Recognition of a methyltransferase domain by a nanobody

The surface covered by this nanobody was a largely helical patch on a methyltransferase type 11 domain-containing protein. Two stretches far apart in sequence met there, presenting glutamates and aspartates mixed with arginines and a few nonpolar side chains. All structures and effects on binding described here were computed, and none was measured.

Target sequence: MPDKLSVLRECHRVMRPGGRIAGYVIHTPAGLGAADEQRARELGPDHVTGAALPEDLTREAGFSHVVREDVTAQFRATVEAMLRAARRWAAELRAEQGDEQYADGCERGEAKLIGIREGLLLRSLVTAIKR

Starting nanobody: EVQLLESGGGLVQPGGSLRLSCAASGRTYSLRGIGWFRQAPGKGREFVATIDIRLGRLYYGDSVKGRFTISRDNSKNTAYLQMNSLRAEDTAVYYCAAGTAGPSSYDLPEKYDYWGQGTQVTVSS

This is the structural model for those sequences.
Amino acid sequence: MPDKLSVLRECHRVMRPGGRIAGYVIHTPAGLGAADEQRARELGPDHVTGAALPEDLTREAGFSHVVREDVTAQFRATVEAMLRAARRWAAELRAEQGDEQYADGCERGEAKLIGIREGLLLRSLVTAIKR
Amino acid sequence: EVQLLESGGGLVQPGGSLRLSCAASGRTYSLRGIGWFRQAPGKGREFVATIDIRLGRLYYGDSVKGRFTISRDNSKNTAYLQMNSLRAEDTAVYYCAAGTAGPSSYDLPEKYDYWGQGTQVTVSS
Repeated sequence: MPDKLSVLRECHRVMRPGGRIAGYVIHTPAGLGAADEQRARELGPDHVTGAALPEDLTREAGFSHVVREDVTAQFRATVEAMLRAARRWAAELRAEQGDEQYADGCERGEAKLIGIREGLLLRSLVTAIKR
Repeated sequence: EVQLLESGGGLVQPGGSLRLSCAASGRTYSLRGIGWFRQAPGKGREFVATIDIRLGRLYYGDSVKGRFTISRDNSKNTAYLQMNSLRAEDTAVYYCAAGTAGPSSYDLPEKYDYWGQGTQVTVSS
């Protein structure tokens, strides 16, 4: 599996000096115990847990002017809106992707909302520059 | 790889109770469901109960609903099956099963990738 730091280092290596990156990342808060980390992995996207915060990984990869913005509230709102739309268009979505895929998508959205409510999942916008 | 270890089987009188445990180890974060199937002599595997790991939804087979309760302790990666009001027809080998079974497939054995070795439950006078 590619680790997050290796990916960021490769992005840094290939960018022009003065280049800028920006990215959204779903992650956990710092300092979770083992049980909470396990729960976050169950609720969130694959590989959501890690030892370091996204801004720290970005600095370690060599980027400067690293800024993190907490966008978890916007993330929650987006997931809520996506679930409302999925329920509104359920018949069409089931017809196109099948009942199991439709149900799994709704379940993944519901799991993210649980993770946000329990303080296990965050979303950040991280921006940085290559000098 | 996930390993499942069942425990708690035994001999019990009709009307009695037993609690089965299934401890999961290995790469358990990828599991979607964990539960039990049972197999009586000369019969196929019958769905007993499953818990959906992410949302905690509970599913029961018709023959056990109201008598059996499935639960999970996240901190120990262990699922429990509390079996009350046991009857002779509950006699079977009970298998813990885990996998990626979804809401429309939780009772299908072929949707479970990992299985325990089984624990015998015998309900007899």

Residues were numbered sequentially along each chain, without an antibody numbering scheme. In the starting model, the binder's CDR1 loop met target Q38 and R41, CDR2 reached from target R39 and E42 across to the helix bearing E107 and E110, and CDR3 rested on target A103. Each design was made from the best one so far, called the baseline, and compared with it.

The first design carried R32D in CDR1, and its predicted binding outlook was negative. Binder R32 had lain near target R108, so reversing its charge might have turned repulsion into attraction, but the variant could not be placed on the target with confidence. An added carboxylate may have suited the acidic surroundings poorly, though there were no reliable contacts to confirm this. The starting design remained the baseline.

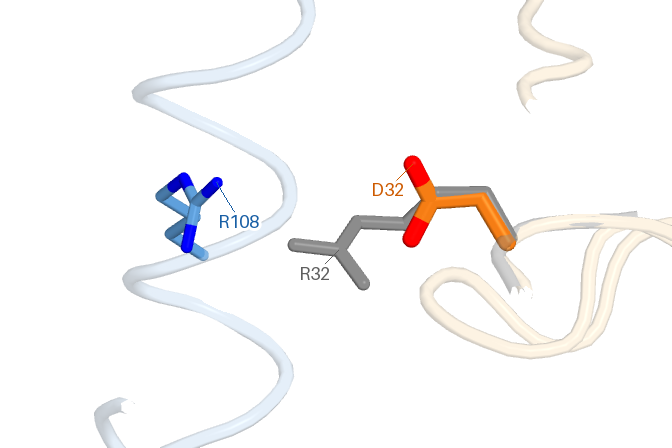
R32D laid onto the earlier design's pose near target R108, with the old side chain in gray, the new one in orange and the target in blue. These views use one predicted model apiece and draw its polar contacts as dashes; the text follows the consensus of the predictions, so the two can differ.

R57K in CDR2, together with S104E in CDR3, seemed to hurt predicted binding. Binder R57 had formed a salt bridge with target E110, while binder S104 had grazed target E100. No dependable model of the new complex emerged. The shorter lysine may have reached its partner less well, or the glutamate may have been repelled by target E100. Neither mutation was kept.

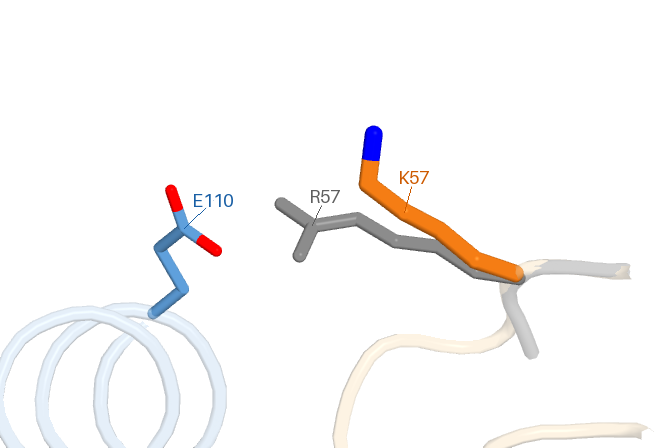
R57K laid onto the earlier design's pose, beside target E110.

D52R in CDR2 was computed to be a large improvement on the baseline. The aspartate had sat close to target E107, one negative charge against another, and the arginine formed a salt bridge with that same glutamate. Replacing a repulsion with an attraction probably accounted for much of the gain. Elsewhere, binder R32 paired with target D46, the backbone of binder G102 hydrogen-bonded to target E100, and binder P103 settled against target D104, although binder R54 lost its salt bridge to that aspartate. This design became the baseline.

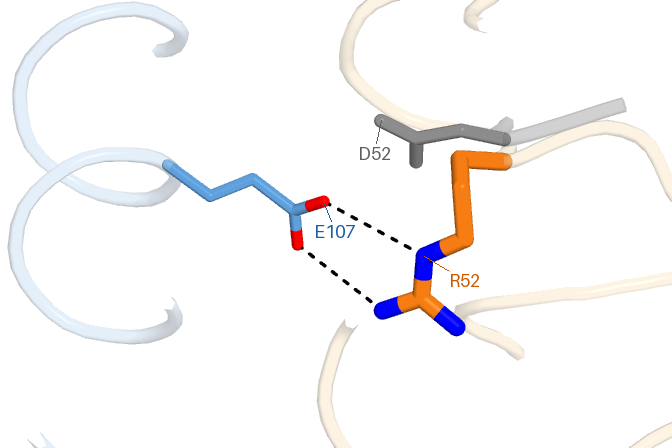
D52R and target E107.

For the binder carrying L55K in CDR2 and S105N in CDR3, modelled association was strongly disfavored relative to the baseline. Binder L55 had lain against target E107, E110 and A111, whereas binder S105 had only brushed target E100. The variant had no convincing placement and was dropped. A leucine can cover an alanine and the methylene groups of glutamates, so even this acidic neighborhood may have called for a nonpolar side chain, but the share of S105N remained unknown.

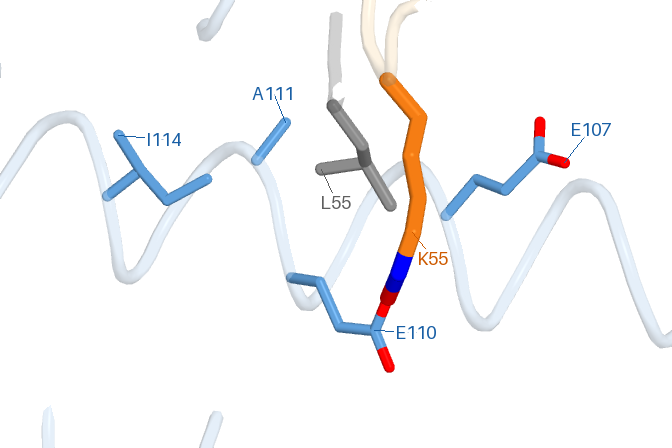
L55K with target E107, E110, A111 and I114.

With R32N in CDR1, the predicted outlook was about neutral. The salt bridge from binder R32 to target D46 disappeared, leaving the asparagine in marginal contact with target D104, while binder R54 came to rest against target R108. Either the bridge was worth little or the new packing made up for it. The baseline kept its arginine.

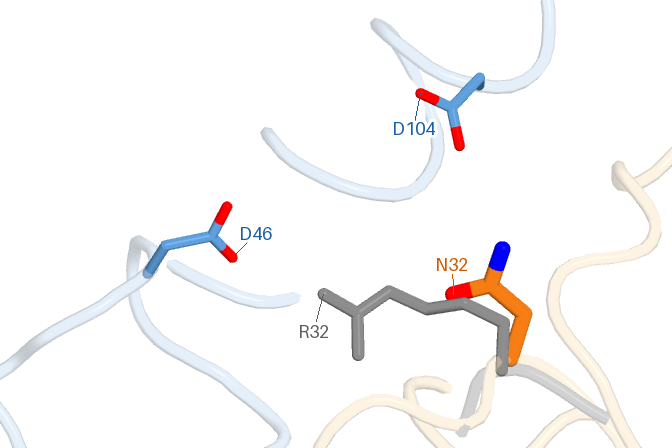
R32N with target D46 and D104.

The CDR3 pair G102N and S104G appeared to weaken computed binding. Binder N102 gave up the glycine's backbone hydrogen bond to target E100, and instead lay against target D104 and hydrogen-bonded to target E107. Binder S104, which in this baseline held target E100 by packing and by backbone and side-chain hydrogen bonds, became a glycine that scarcely reached it. Binder K111 gained a salt bridge to target E100, but binder R52 lost its bridge to target E107, and binder P103 lost its packing on target A103 and D104. The new contacts apparently did not repay the losses, and the pair was discarded.

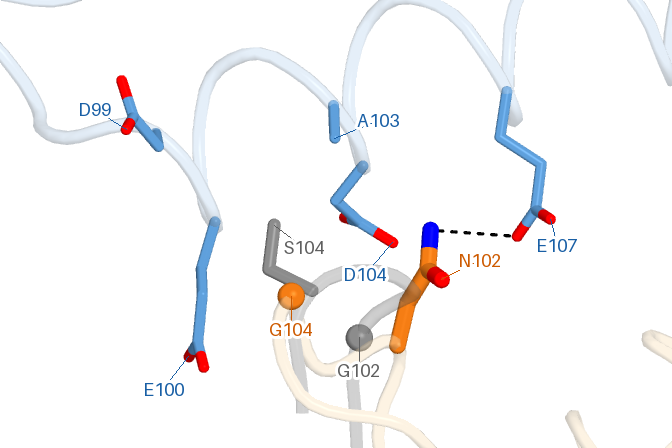
G102N and S104G with target D99, E100, A103, D104 and E107.

S104G alone was a predicted regression from the baseline. The glycine made no lasting contact with the target, so the serine's hold on target E100 was gone, as was the backbone hydrogen bond from binder G102 to the same residue. Glycine both removes a side chain and loosens the backbone, which may explain why the loss spread along the loop. This mutation could therefore do harm without G102N, and the serine stayed.

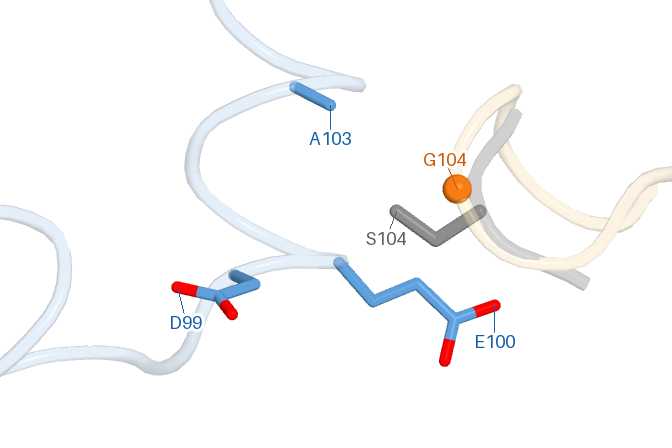
S104G with target D99, E100 and A103.

With R52H and I53K in CDR2, predicted association was far less favorable than for the baseline. Binder R52 had supplied the salt bridge to target E107, and binder I53 had leaned on target E42 while its backbone hydrogen-bonded to target R39. The variant yielded no trustworthy arrangement and was set aside. Histidine, shorter and mostly uncharged at neutral pH, was probably a poor substitute for arginine, although the lysine may also have contributed.

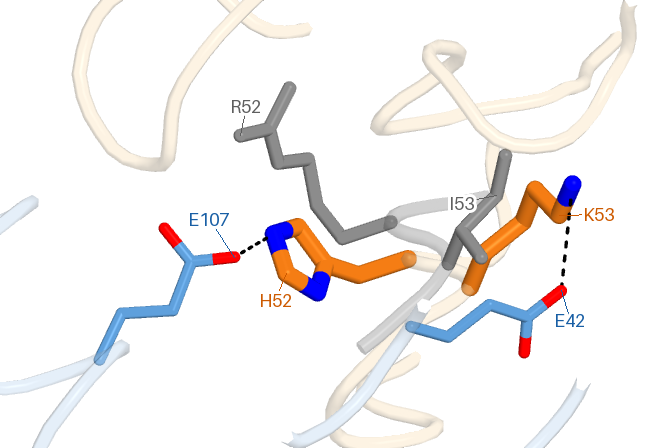
R52H and I53K with target E42 and E107.

For T100Q and S104L in CDR3, the computed binding outlook was positive. Binder position 100 made no persistent contact as either threonine or glutamine. At binder position 104, leucine gave up the serine's side-chain hydrogen bond but kept the backbone bond to target E100, and it spread across target D99, E100 and A103. Binder R54 regained its salt bridge to target D104 and packed against target R108, while losing a hydrogen bond to the backbone of target E42. The bond from binder G102 to target E100 was also lost. The leucine's broader packing was a plausible source of the gain, though an indirect effect of the glutamine could not be excluded. Both mutations entered the baseline.

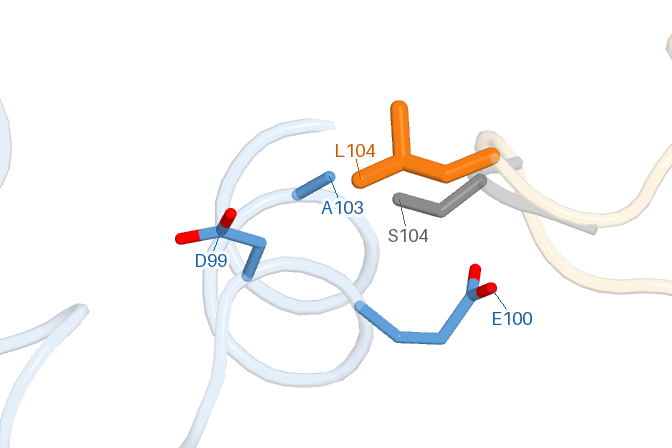
S104L with target D99, E100 and A103.

I34V in CDR1 seemed not to matter for predicted binding. Neither side chain engaged the target steadily, so the loss of a methyl group presumably left the interface much as it was. A hydrogen bond appeared between binder framework residue N77 and target Q38 without evident benefit, and the mutation was not retained.

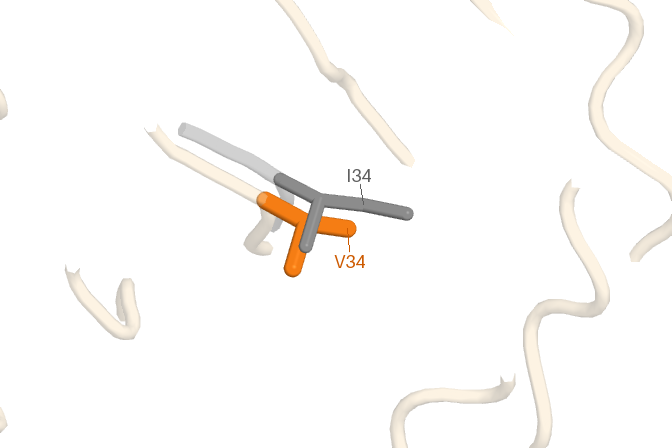
I34V, with no target residue close enough to be drawn.

P103T with L104S in CDR3 brought essentially no computed change from the baseline. Binder T103 preserved the proline's packing against target A103, D104 and E107 and added hydrogen bonds to target E100 and D104. The restored serine traded the leucine's packing for further hydrogen bonding to target E100. Binder R54 returned to the backbone of target E42 at the expense of its contacts with target D104 and R108, and binder N77 replaced T28 as the partner of target Q38. A more polar loop thus seemed able to serve about as well, but the baseline kept proline and leucine.

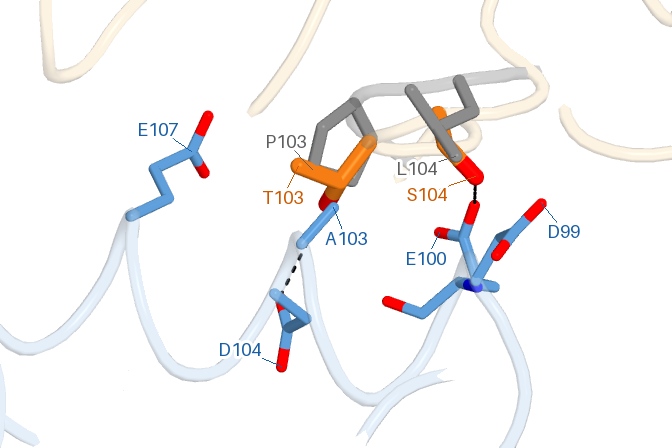
P103T and L104S with target D99, E100, A103, D104 and E107.

For the binder carrying I53W in CDR2, modelled association was disfavored. The tryptophan still lay against target E42, but the backbone hydrogen bonds from binder positions 53 and 54 to target R39 were lost, along with the bond from binder T28 to target Q38. The bulky ring probably displaced the loop, at a cost that outweighed the separation of binder R72 from the like charge of target R39. Isoleucine was retained.

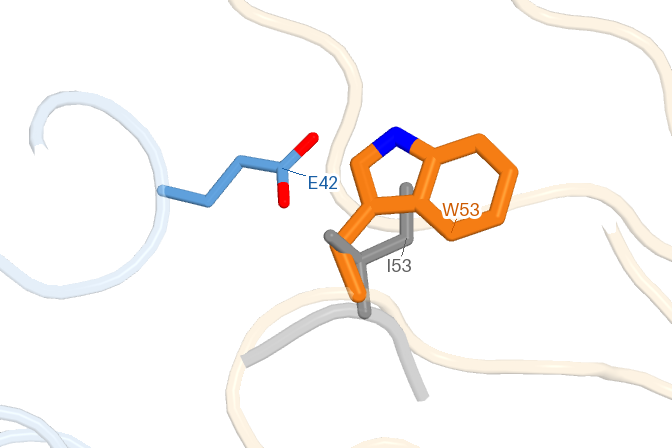
I53W and target E42.

With I53Y in CDR2 and P103Y in CDR3, the predicted outlook was strongly negative. Binder Y53 made only glancing contact with target R39 and E42, where the isoleucine had bonded and packed. Binder Y103 kept the packing on target A103 and E107 and added a backbone hydrogen bond to target E100, but no longer covered target D104. Binder R32 paired with that aspartate and binder R54 bonded to the backbone of target E42, yet binder R52 lost its bridge to target E107 and binder T28 its bond to target Q38. The result was consistent with position 53 tolerating aromatic rings poorly, although the effects of the two tyrosines could not be separated. Both were dropped.

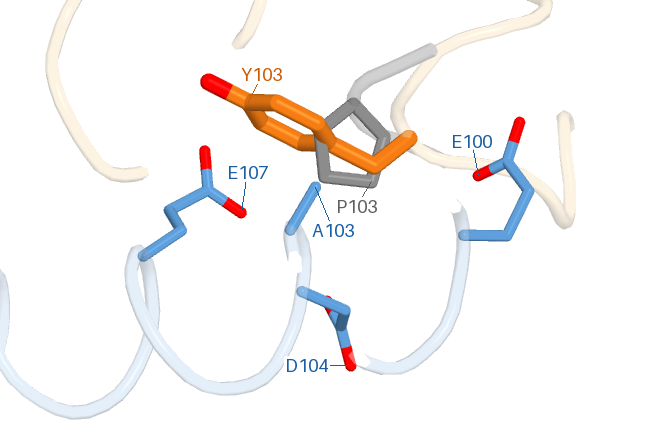
P103Y with target E100, A103, D104 and E107.

G102D in CDR3 appeared to make little difference to computed binding. The glycine had hardly met target E100, whereas the aspartate packed against it and brought like charges together. Binder R54 also regained its hydrogen bond to the backbone of target E42. Added contact and added repulsion may have roughly cancelled, and the baseline was unchanged.

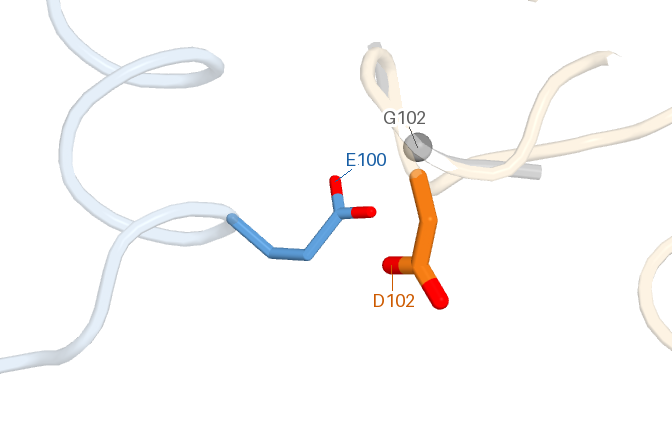
G102D and target E100.

R32N in CDR1, combined with L108R in CDR3, was a predicted improvement on the baseline. Binder position 32 again lost its salt bridge to target D46, and the asparagine only skimmed target D104 and R108. The binder's own position 108 had no stable contact with the target before or after. Binder N77 gained a hydrogen bond to target Q38, and binder R54 lost its bridge to target D104. These contacts did not explain the gain. R32N alone had been neutral, which hinted at a role for L108R, but that comparison had used an earlier baseline. Both mutations were kept.

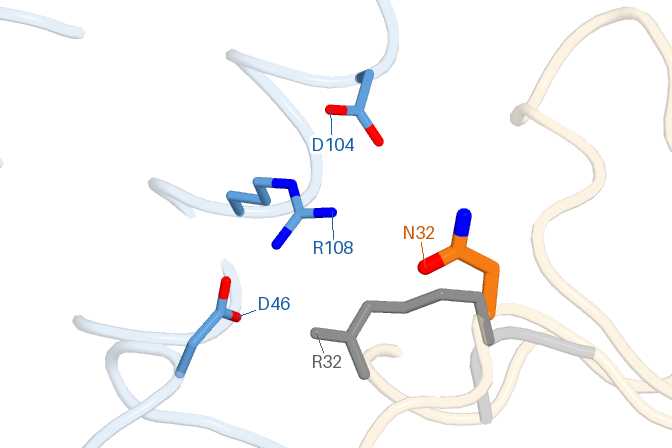
R32N with target D46, D104 and R108.

This last design was the best overall. It carried R32N, D52R, T100Q, S104L and L108R, had a confidently modelled interface, and was predicted to bind far better than the starting nanobody.

Final nanobody: EVQLLESGGGLVQPGGSLRLSCAASGRTYSLNGIGWFRQAPGKGREFVATIRIRLGRLYYGDSVKGRFTISRDNSKNTAYLQMNSLRAEDTAVYYCAAGQAGPLSYDRPEKYDYWGQGTQVTVSS

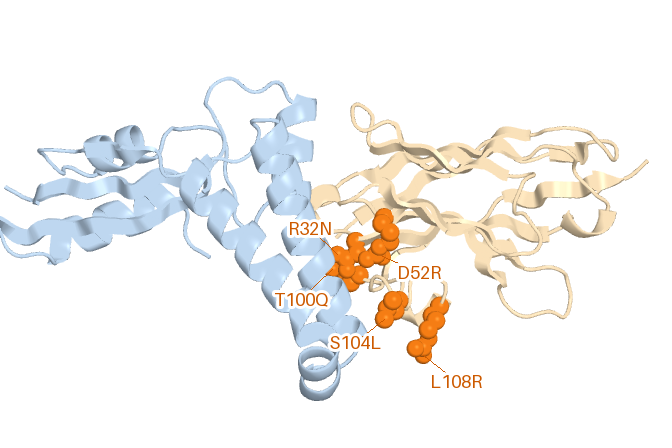
The whole final complex, with the target in pale blue, the binder in pale orange and the side chains that differ from the start as orange spheres.

The predictions favored a binder whose CDR2 answered the target's glutamates with well-placed arginines. The clearest case was binder R52 opposite target E107. In the final model, binder R54 shared that partner, R57 paired with target E110, and framework R72 paired with target E42. Between the charges, the favored designs kept aliphatic side chains: isoleucine at binder position 53, where the loop backbone bonded to target R39, and leucine at 55, over target A111. Binder T28, Y29 and N77 met target Q38 and R41.

In CDR3, the predictions favored side chains at binder positions 103 and 104 that engaged the helix around target E100 and A103, either proline and leucine for packing or threonine and serine with more hydrogen bonding. Binder S105 added bonds to target E100. The choices to avoid were aspartate at binder position 52 or, at least in the starting design, at 32, tryptophan at 53 and glycine at 104. Histidine at 52, lysine at 53, 55 or 57, and tyrosine at 53 or 103 were also suspect, though they were disfavored only in combination with other mutations.